# Mutations in a minibinder against a DUF4939 protein

The target was the DUF4939 domain-containing protein of Austropuccinia psidii MF-1.

Target sequence: MGQLTQAVSPRDTSKSPAFKTTSMKAPDSFDGTKAYKLGGFIQSCQLIFHNDPESFFSDRKKVLYSNSFLTGRAGKWIEPYLSNISNKDPSSLLNNWQLFETQLFTLFGNPNGVRKAEQE

Starting binder: SSRDRAMAVIDARKQGYQRRRARLLEELKTADGRGRRRVKRNIYRAELRIALRKTVLYELANPN

Predicted starting complex, target first:
């Protein structure tokens, strides 16, 4: 009997949310010049993955999708990896979401900001 | 579907880079010296971004 004293608060989603039909915007491009935007960029990508797991079940699809929105300094950083885009080794950057995310935060993140290991 | 929506967004960005590449190819016709090297580098970068988006579109269209 005792368990959740607070149910998940129902959002004011009196609007009828169709399952899986989301008009989620693609992430804004991330150019690597504003570290404070990196967390939002990652969160936008992850929300898209969460809402479409059939399209984004593999790390490779997640990383390739997110790479499509990198520009500027971040786009230049990924260029050497693009020459090896056919490599399917799960430990390589283009096939490993955790490595990709960690490298982005290391290179373009706030040094005192979000670190993956500290959040979870 | 959400996959079709994601593919449409990526395709639109690919088309944007294709248009950029086309403009750079026109600029190349009159570029010289340092200007020519800069234009060639920018063409190469546009081509990489097009190739990435082509790969992503292929990967999203093929679930395996």
């Amino acid at each position: 009997m005792g368990q959740l004293t607070q149910a998940v608060s129902p959002r004011d989603t009196s609007k009828s949310p169709a399952f899986k039909t989301t008009s989620m915007k693609a992430p804004d491009s991330f150019d690597g010049t504003k570290a404070y935007k990196l967390g939002g960029f990652i969160q936008s990508c992850q929300l898209i993955f969460h809402n479409d797991p059939e399209s984004f079940f593999s790390d490779r699809k997640k990383v390739l999708y997110s790479n499509s929105f990198l520009t500027g300094r971040a786009g230049k950083w990924i260029e050497p990896y693009l020459s090896n885009i056919s490599n399917k080794d799960p430990s390589s950057l283009l096939n490993n979401w955790q490595l990709f995310e960690t490298q982005l935060f290391t290179l373009f993140g706030n040094p005192n900001g979000v670190r993956k290991a500290e959040q979870e | 579907s959400s996959r079709d929506r994601a593919m449409a967004v990526i395709d639109a960005r690919k088309q944007g880079y294709q248009r950029r590449r086309a403009r750079l190819l026109e600029e190349l016709k009159t570029a010289d010296g340092r200007g020519r090297r800069r234009v060639k580098r920018n063409i190469y970068r546009a081509e990489l971004r097009i190739a990435l988006r082509k790969t992503v579109l292929y990967e999203l269209a093929n679930p395996n």

All structures and binding effects described here were computed, not measured.

## Round 1: S2->Q/R45->H

The binder mutations S2->Q/R45->H left predicted binding essentially unchanged, and neither was kept. In the first helix, position 2 traded contact with target D52 for a hydrogen bond to the target M24 backbone. In the second, H45 lost the arginine's salt bridge to target E79 but also escaped the like charge of target K76, so gains and losses may have cancelled.

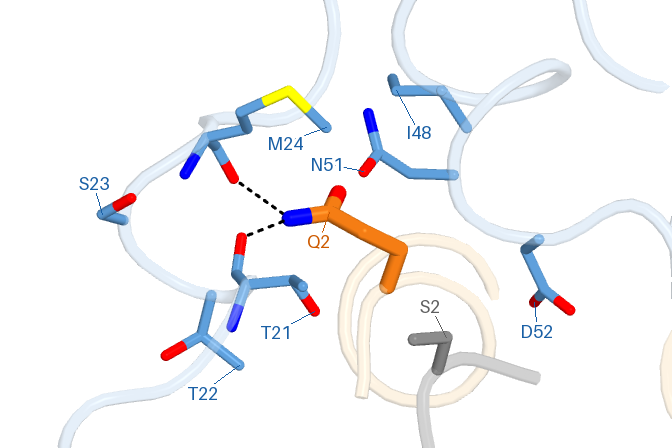
S2->Q near target M24 and D52, with the old side chain gray, the new one orange and target residues blue. Only one of the repeated predictions is pictured each time, with dashes for its possible hydrogen bonds; some don't hold up in repeat predictions, and the text doesn't count them.

## Round 2: R5->T

With R5->T, the design ranked level with the starting binder, which was retained. This first-helix arginine only grazed target T22 and M24, and threonine still brushed M24, suggesting little was at stake.

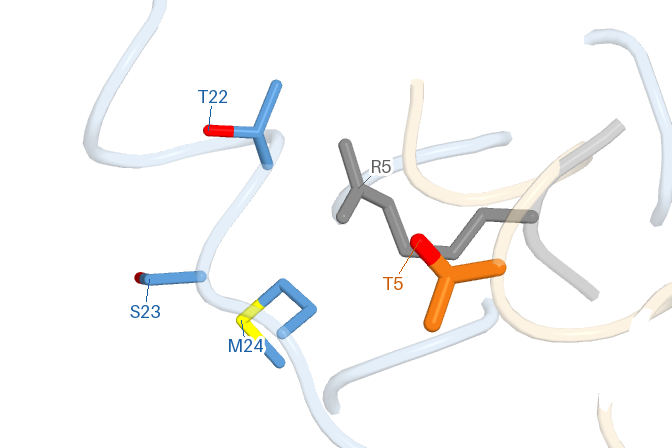
R5->T beside target T22, S23 and M24.

## Round 3: T55->E

T55->E ranked higher and was carried forward. Threonine, in the second helix, had rested against target I85. Glutamate kept that contact, added target L64 and formed a salt bridge with target R60. Its length and charge probably suited a spot where a hydrophobic surface bordered a basic residue.

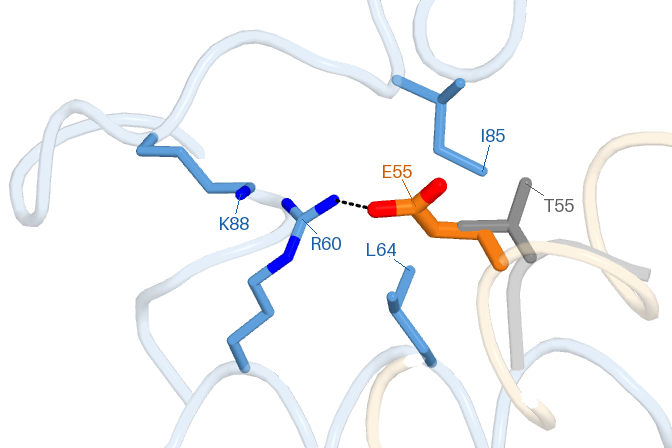
T55->E among target R60, L64, I85 and K88.

## Round 4: R49->Q

R49->Q made no appreciable difference to the ranking and was dropped. The second-helix arginine had formed a salt bridge with target E79, whereas glutamine only skimmed target E79 and L82. The bridge appeared dispensable, perhaps because binder R45 also paired with E79.

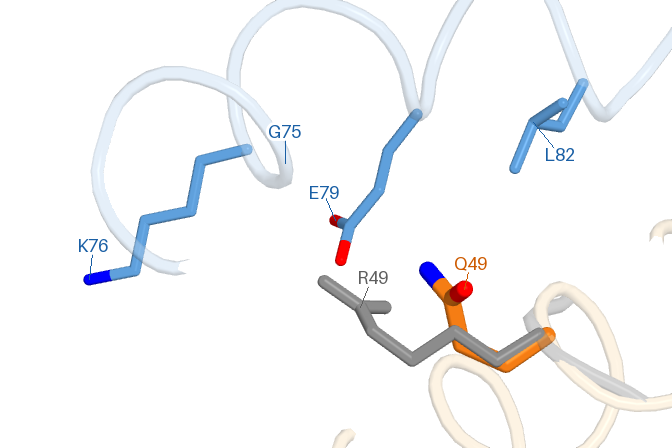
R49->Q near target E79 and L82.

## Round 5: E55->K

Predicted binding was sharply reduced by E55->K, so glutamate stayed. Lysine still touched target I85 but lost both target L64 and the salt bridge to target R60. Placing a positive charge near that arginine likely turned attraction into repulsion.

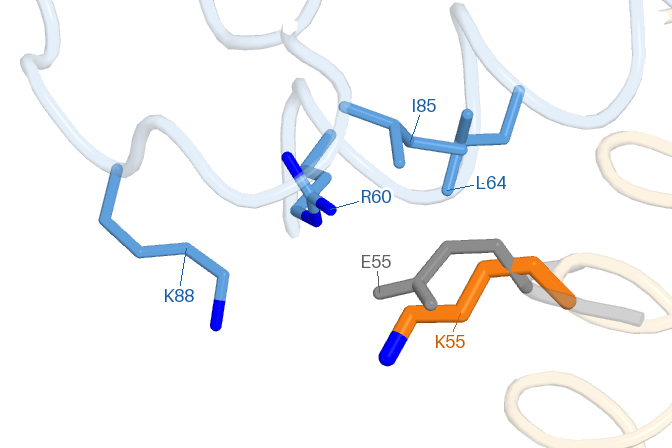
E55->K near target R60, L64 and I85.

## Round 6: L48->Y/E59->L

The pair L48->Y/E59->L ranked far lower than the best design so far and was discarded. In the second helix, L48 had lain against target E79 and L82, while E59 had formed salt bridges with target R60 and K61. The mutant could not be placed reliably on the target, leaving its contacts unknown. The bulkier tyrosine, the lost charge or both could have been responsible.

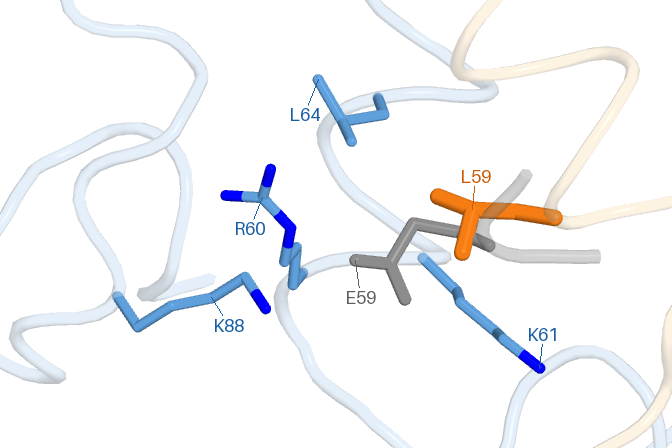
E59->L near target R60, K61 and K88.

## Round 7: R3->Q

R3->Q made the design less likely to bind, by the model, and was not kept. Near the start of the first helix, arginine had contacted target S55 and hydrogen-bonded through its backbone to target D52. Glutamine lay against target F56 instead, and the binder settled differently, with its I10 moving from target Y65 and F69 to S68. Arginine may have helped hold this helix in position.

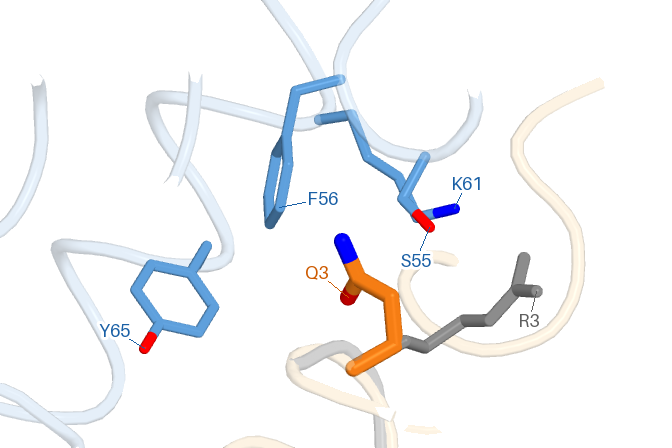
R3->Q near target S55 and F56, with the old binder superimposed on the new pose.

## Round 8: R53->K/E55->D

R53->K/E55->D ranked much worse and was rejected. Both mutations preserved charge but shortened a side chain on the second helix. K53 lost the arginine's hydrogen bond to the target S68 backbone, and D55 kept target I85 but no longer reached R60 or L64. The binder also moved on the target. Charge alone seemed insufficient, although the two effects could not be separated.

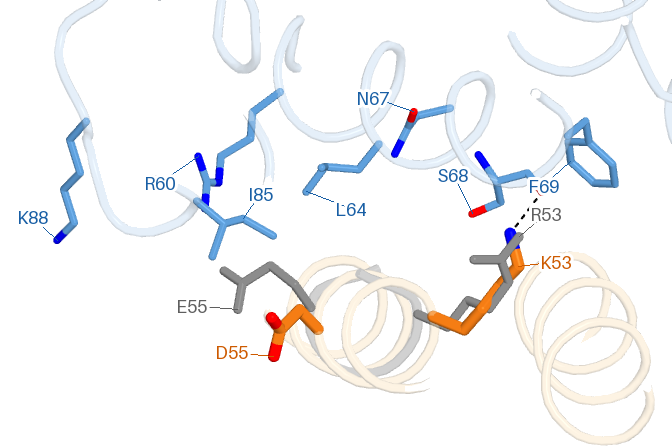
R53->K/E55->D near target R60, L64, S68 and I85.

## Round 9: I10->V

Predicted binding held steady with I10->V, and isoleucine was retained. In the first helix it had touched target Y65 and F69, while the smaller valine reached only Y65. The F69 contact from this position apparently contributed little.

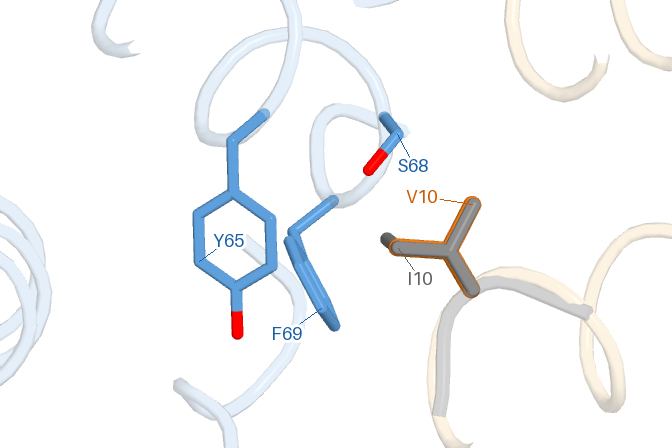
I10->V beside target Y65 and F69.

## Round 10: L52->F

With L52->F, the design ranked far lower, and leucine stayed. This second-helix residue had nestled among target L64, N67, S68, L82 and I85. Phenylalanine kept all but S68, yet binder I10, R45 and E55 lost contact with target F69, E79 and L64, respectively. The ring was probably too bulky for the site and disturbed the surrounding fit.

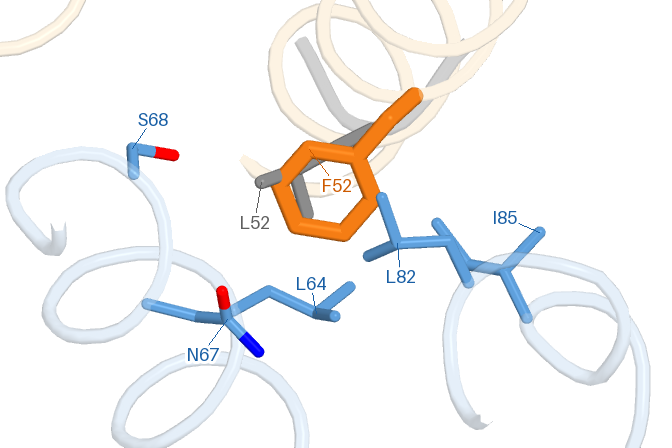
L52->F among target L64, N67, S68, L82 and I85.

## Round 11: A6->I

A6->I improved predicted binding and joined E55 in the best design so far. The first-helix alanine had scarcely reached target F56 and Y65, whereas isoleucine packed against both rings. The larger hydrophobic side chain likely filled space that alanine had left open.

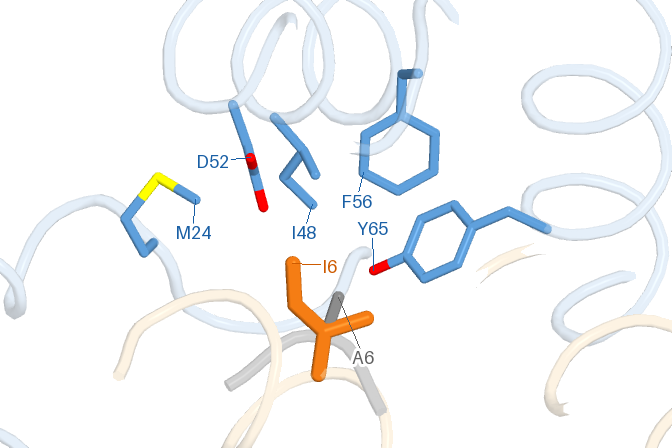
A6->I beside target F56 and Y65.

## Round 12: N64->M

The ranking stayed about the same with N64->M, which was not adopted. At the binder's C-terminus, asparagine had lightly touched target F57 and K61. Methionine merely grazed F57, so its greater hydrophobicity found little use.

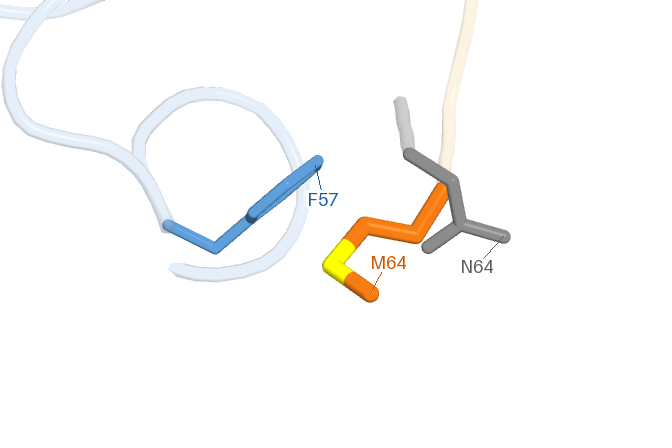
N64->M near target F57.

## Round 13: V56->I/N64->M

V56->I/N64->M also left predicted binding unchanged and was set aside. In the second helix, isoleucine met target L64 and Y65 just as valine had, and M64 again only skimmed target F57. Backbone hydrogen bonds linking binder E59 and N62 to target K61 disappeared without evident cost.

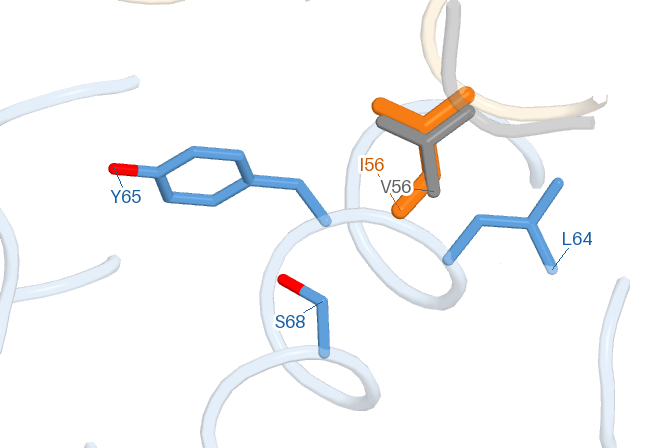
V56->I against target L64 and Y65.

## Round 14: Y44->F

Y44->F ranked neither higher nor lower, so tyrosine remained. Removing the hydroxyl from this second-helix residue ended a marginal contact with target S83, consistent with a position at the fringe of the interface.

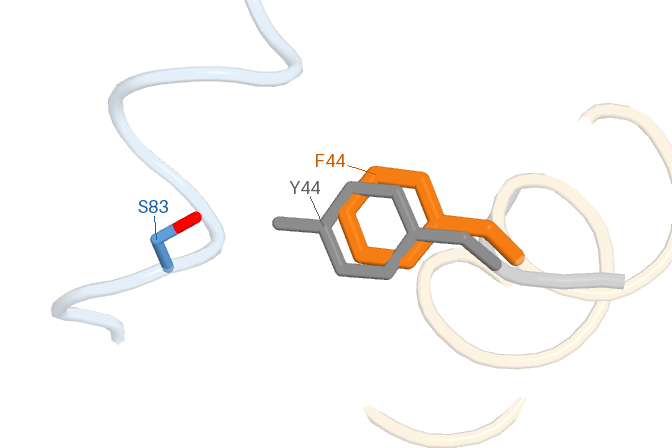
Y44->F near target S83.

## Round 15: R3->I/L60->I

The combination R3->I/L60->I ranked worse and was not carried forward. I3 kept the arginine's contact with target S55 and added target F56. At the end of the second helix, I60 kept F56 but lost the leucine's contact with S55. Binder I6 also lost F56, suggesting that the new side chains disrupted packing around that ring, though neither could be singled out.

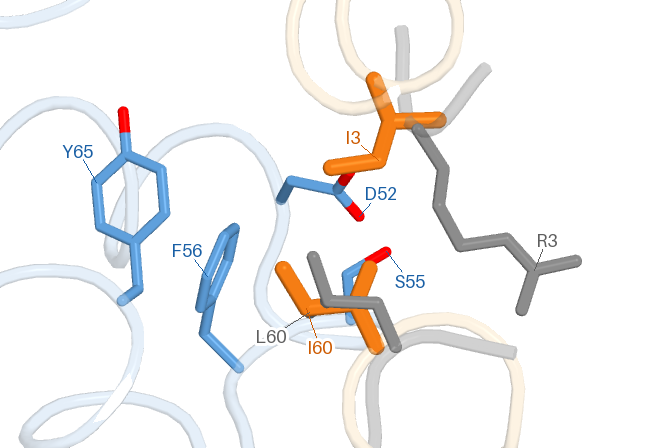
R3->I/L60->I around target S55 and F56.

## Round 16: E26->A/N62->Q

E26->A/N62->Q ranked higher and was adopted. First-helix position 26 had no lasting target contact before or after, and position 62, in the C-terminal tail, kept its backbone hydrogen bond to target K61. Elsewhere, binder R3 gained a hydrogen bond to target S55, I6 reached target D52 and N64 bonded to the target E54 backbone, while binder E59 lost its bonds to K61. The mutated residues' own contacts did not explain the gain, and neither was tested alone.

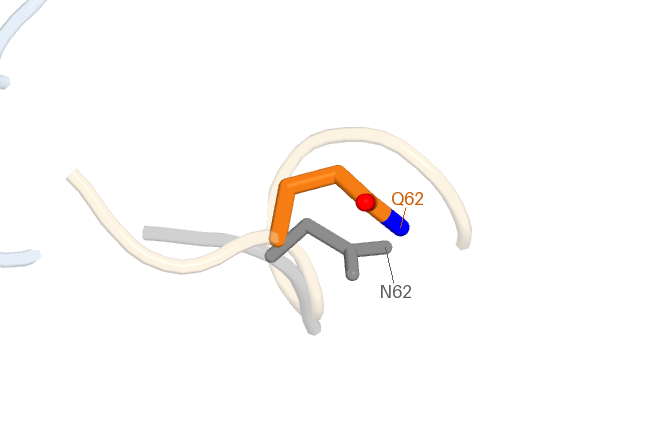
Close-up of N62->Q, with no target residue near enough to be drawn.

## Round 17: D32->S

Predicted binding was unchanged by D32->S, and aspartate was retained. Neither residue engaged the target from this binder loop, which probably explains why removing the charge mattered little.

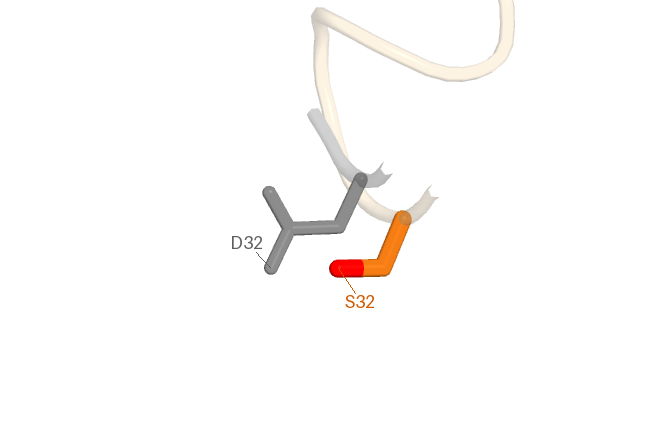
Close-up of D32->S, with no target residue within drawing range.

## The final design

The best design overall came from round 16 and carried A6->I/E26->A/T55->E/N62->Q. It ranked far higher than the starting binder, and its interface was predicted with confidence.

Final binder: SSRDRIMAVIDARKQGYQRRRARLLAELKTADGRGRRRVKRNIYRAELRIALRKEVLYELAQPN

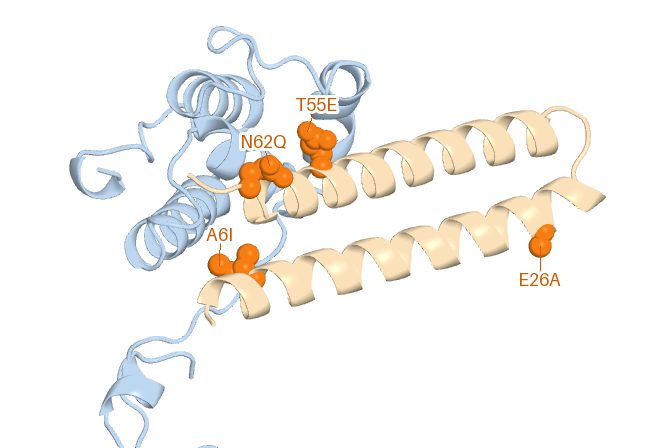
The final complex, with the target pale blue, the binder pale orange and side chains that differ from the start as orange spheres.

## What the predictions favored against this target

The predictions favored well-fitted aliphatic side chains on both binder helices. In the first, I6 covered target F56 and Y65 better than alanine, while position 10 accepted isoleucine or valine against Y65. In the second, L52 sat among target L64, L82 and I85, flanked by binder L48 and by valine or isoleucine at 56. Binder L60 contacted target F56.

Around this hydrophobic core, the model preferred glutamate at binder position 55, long enough to span target I85 and L64 and pair with R60. Binder E59 also paired with R60, and binder R53 hydrogen-bonded to the target S68 backbone, although both were mutated only alongside other residues. Arginine was favored over glutamine at position 3, near target S55.

The changes to avoid, by these predictions, were lysine at 55, phenylalanine at 52, glutamine at 3, and the pairs L48->Y/E59->L, R53->K/E55->D and R3->I/L60->I. Binder positions 5, 32, 44, 49 and 64 tolerated the substitutions tried, without predicted benefit.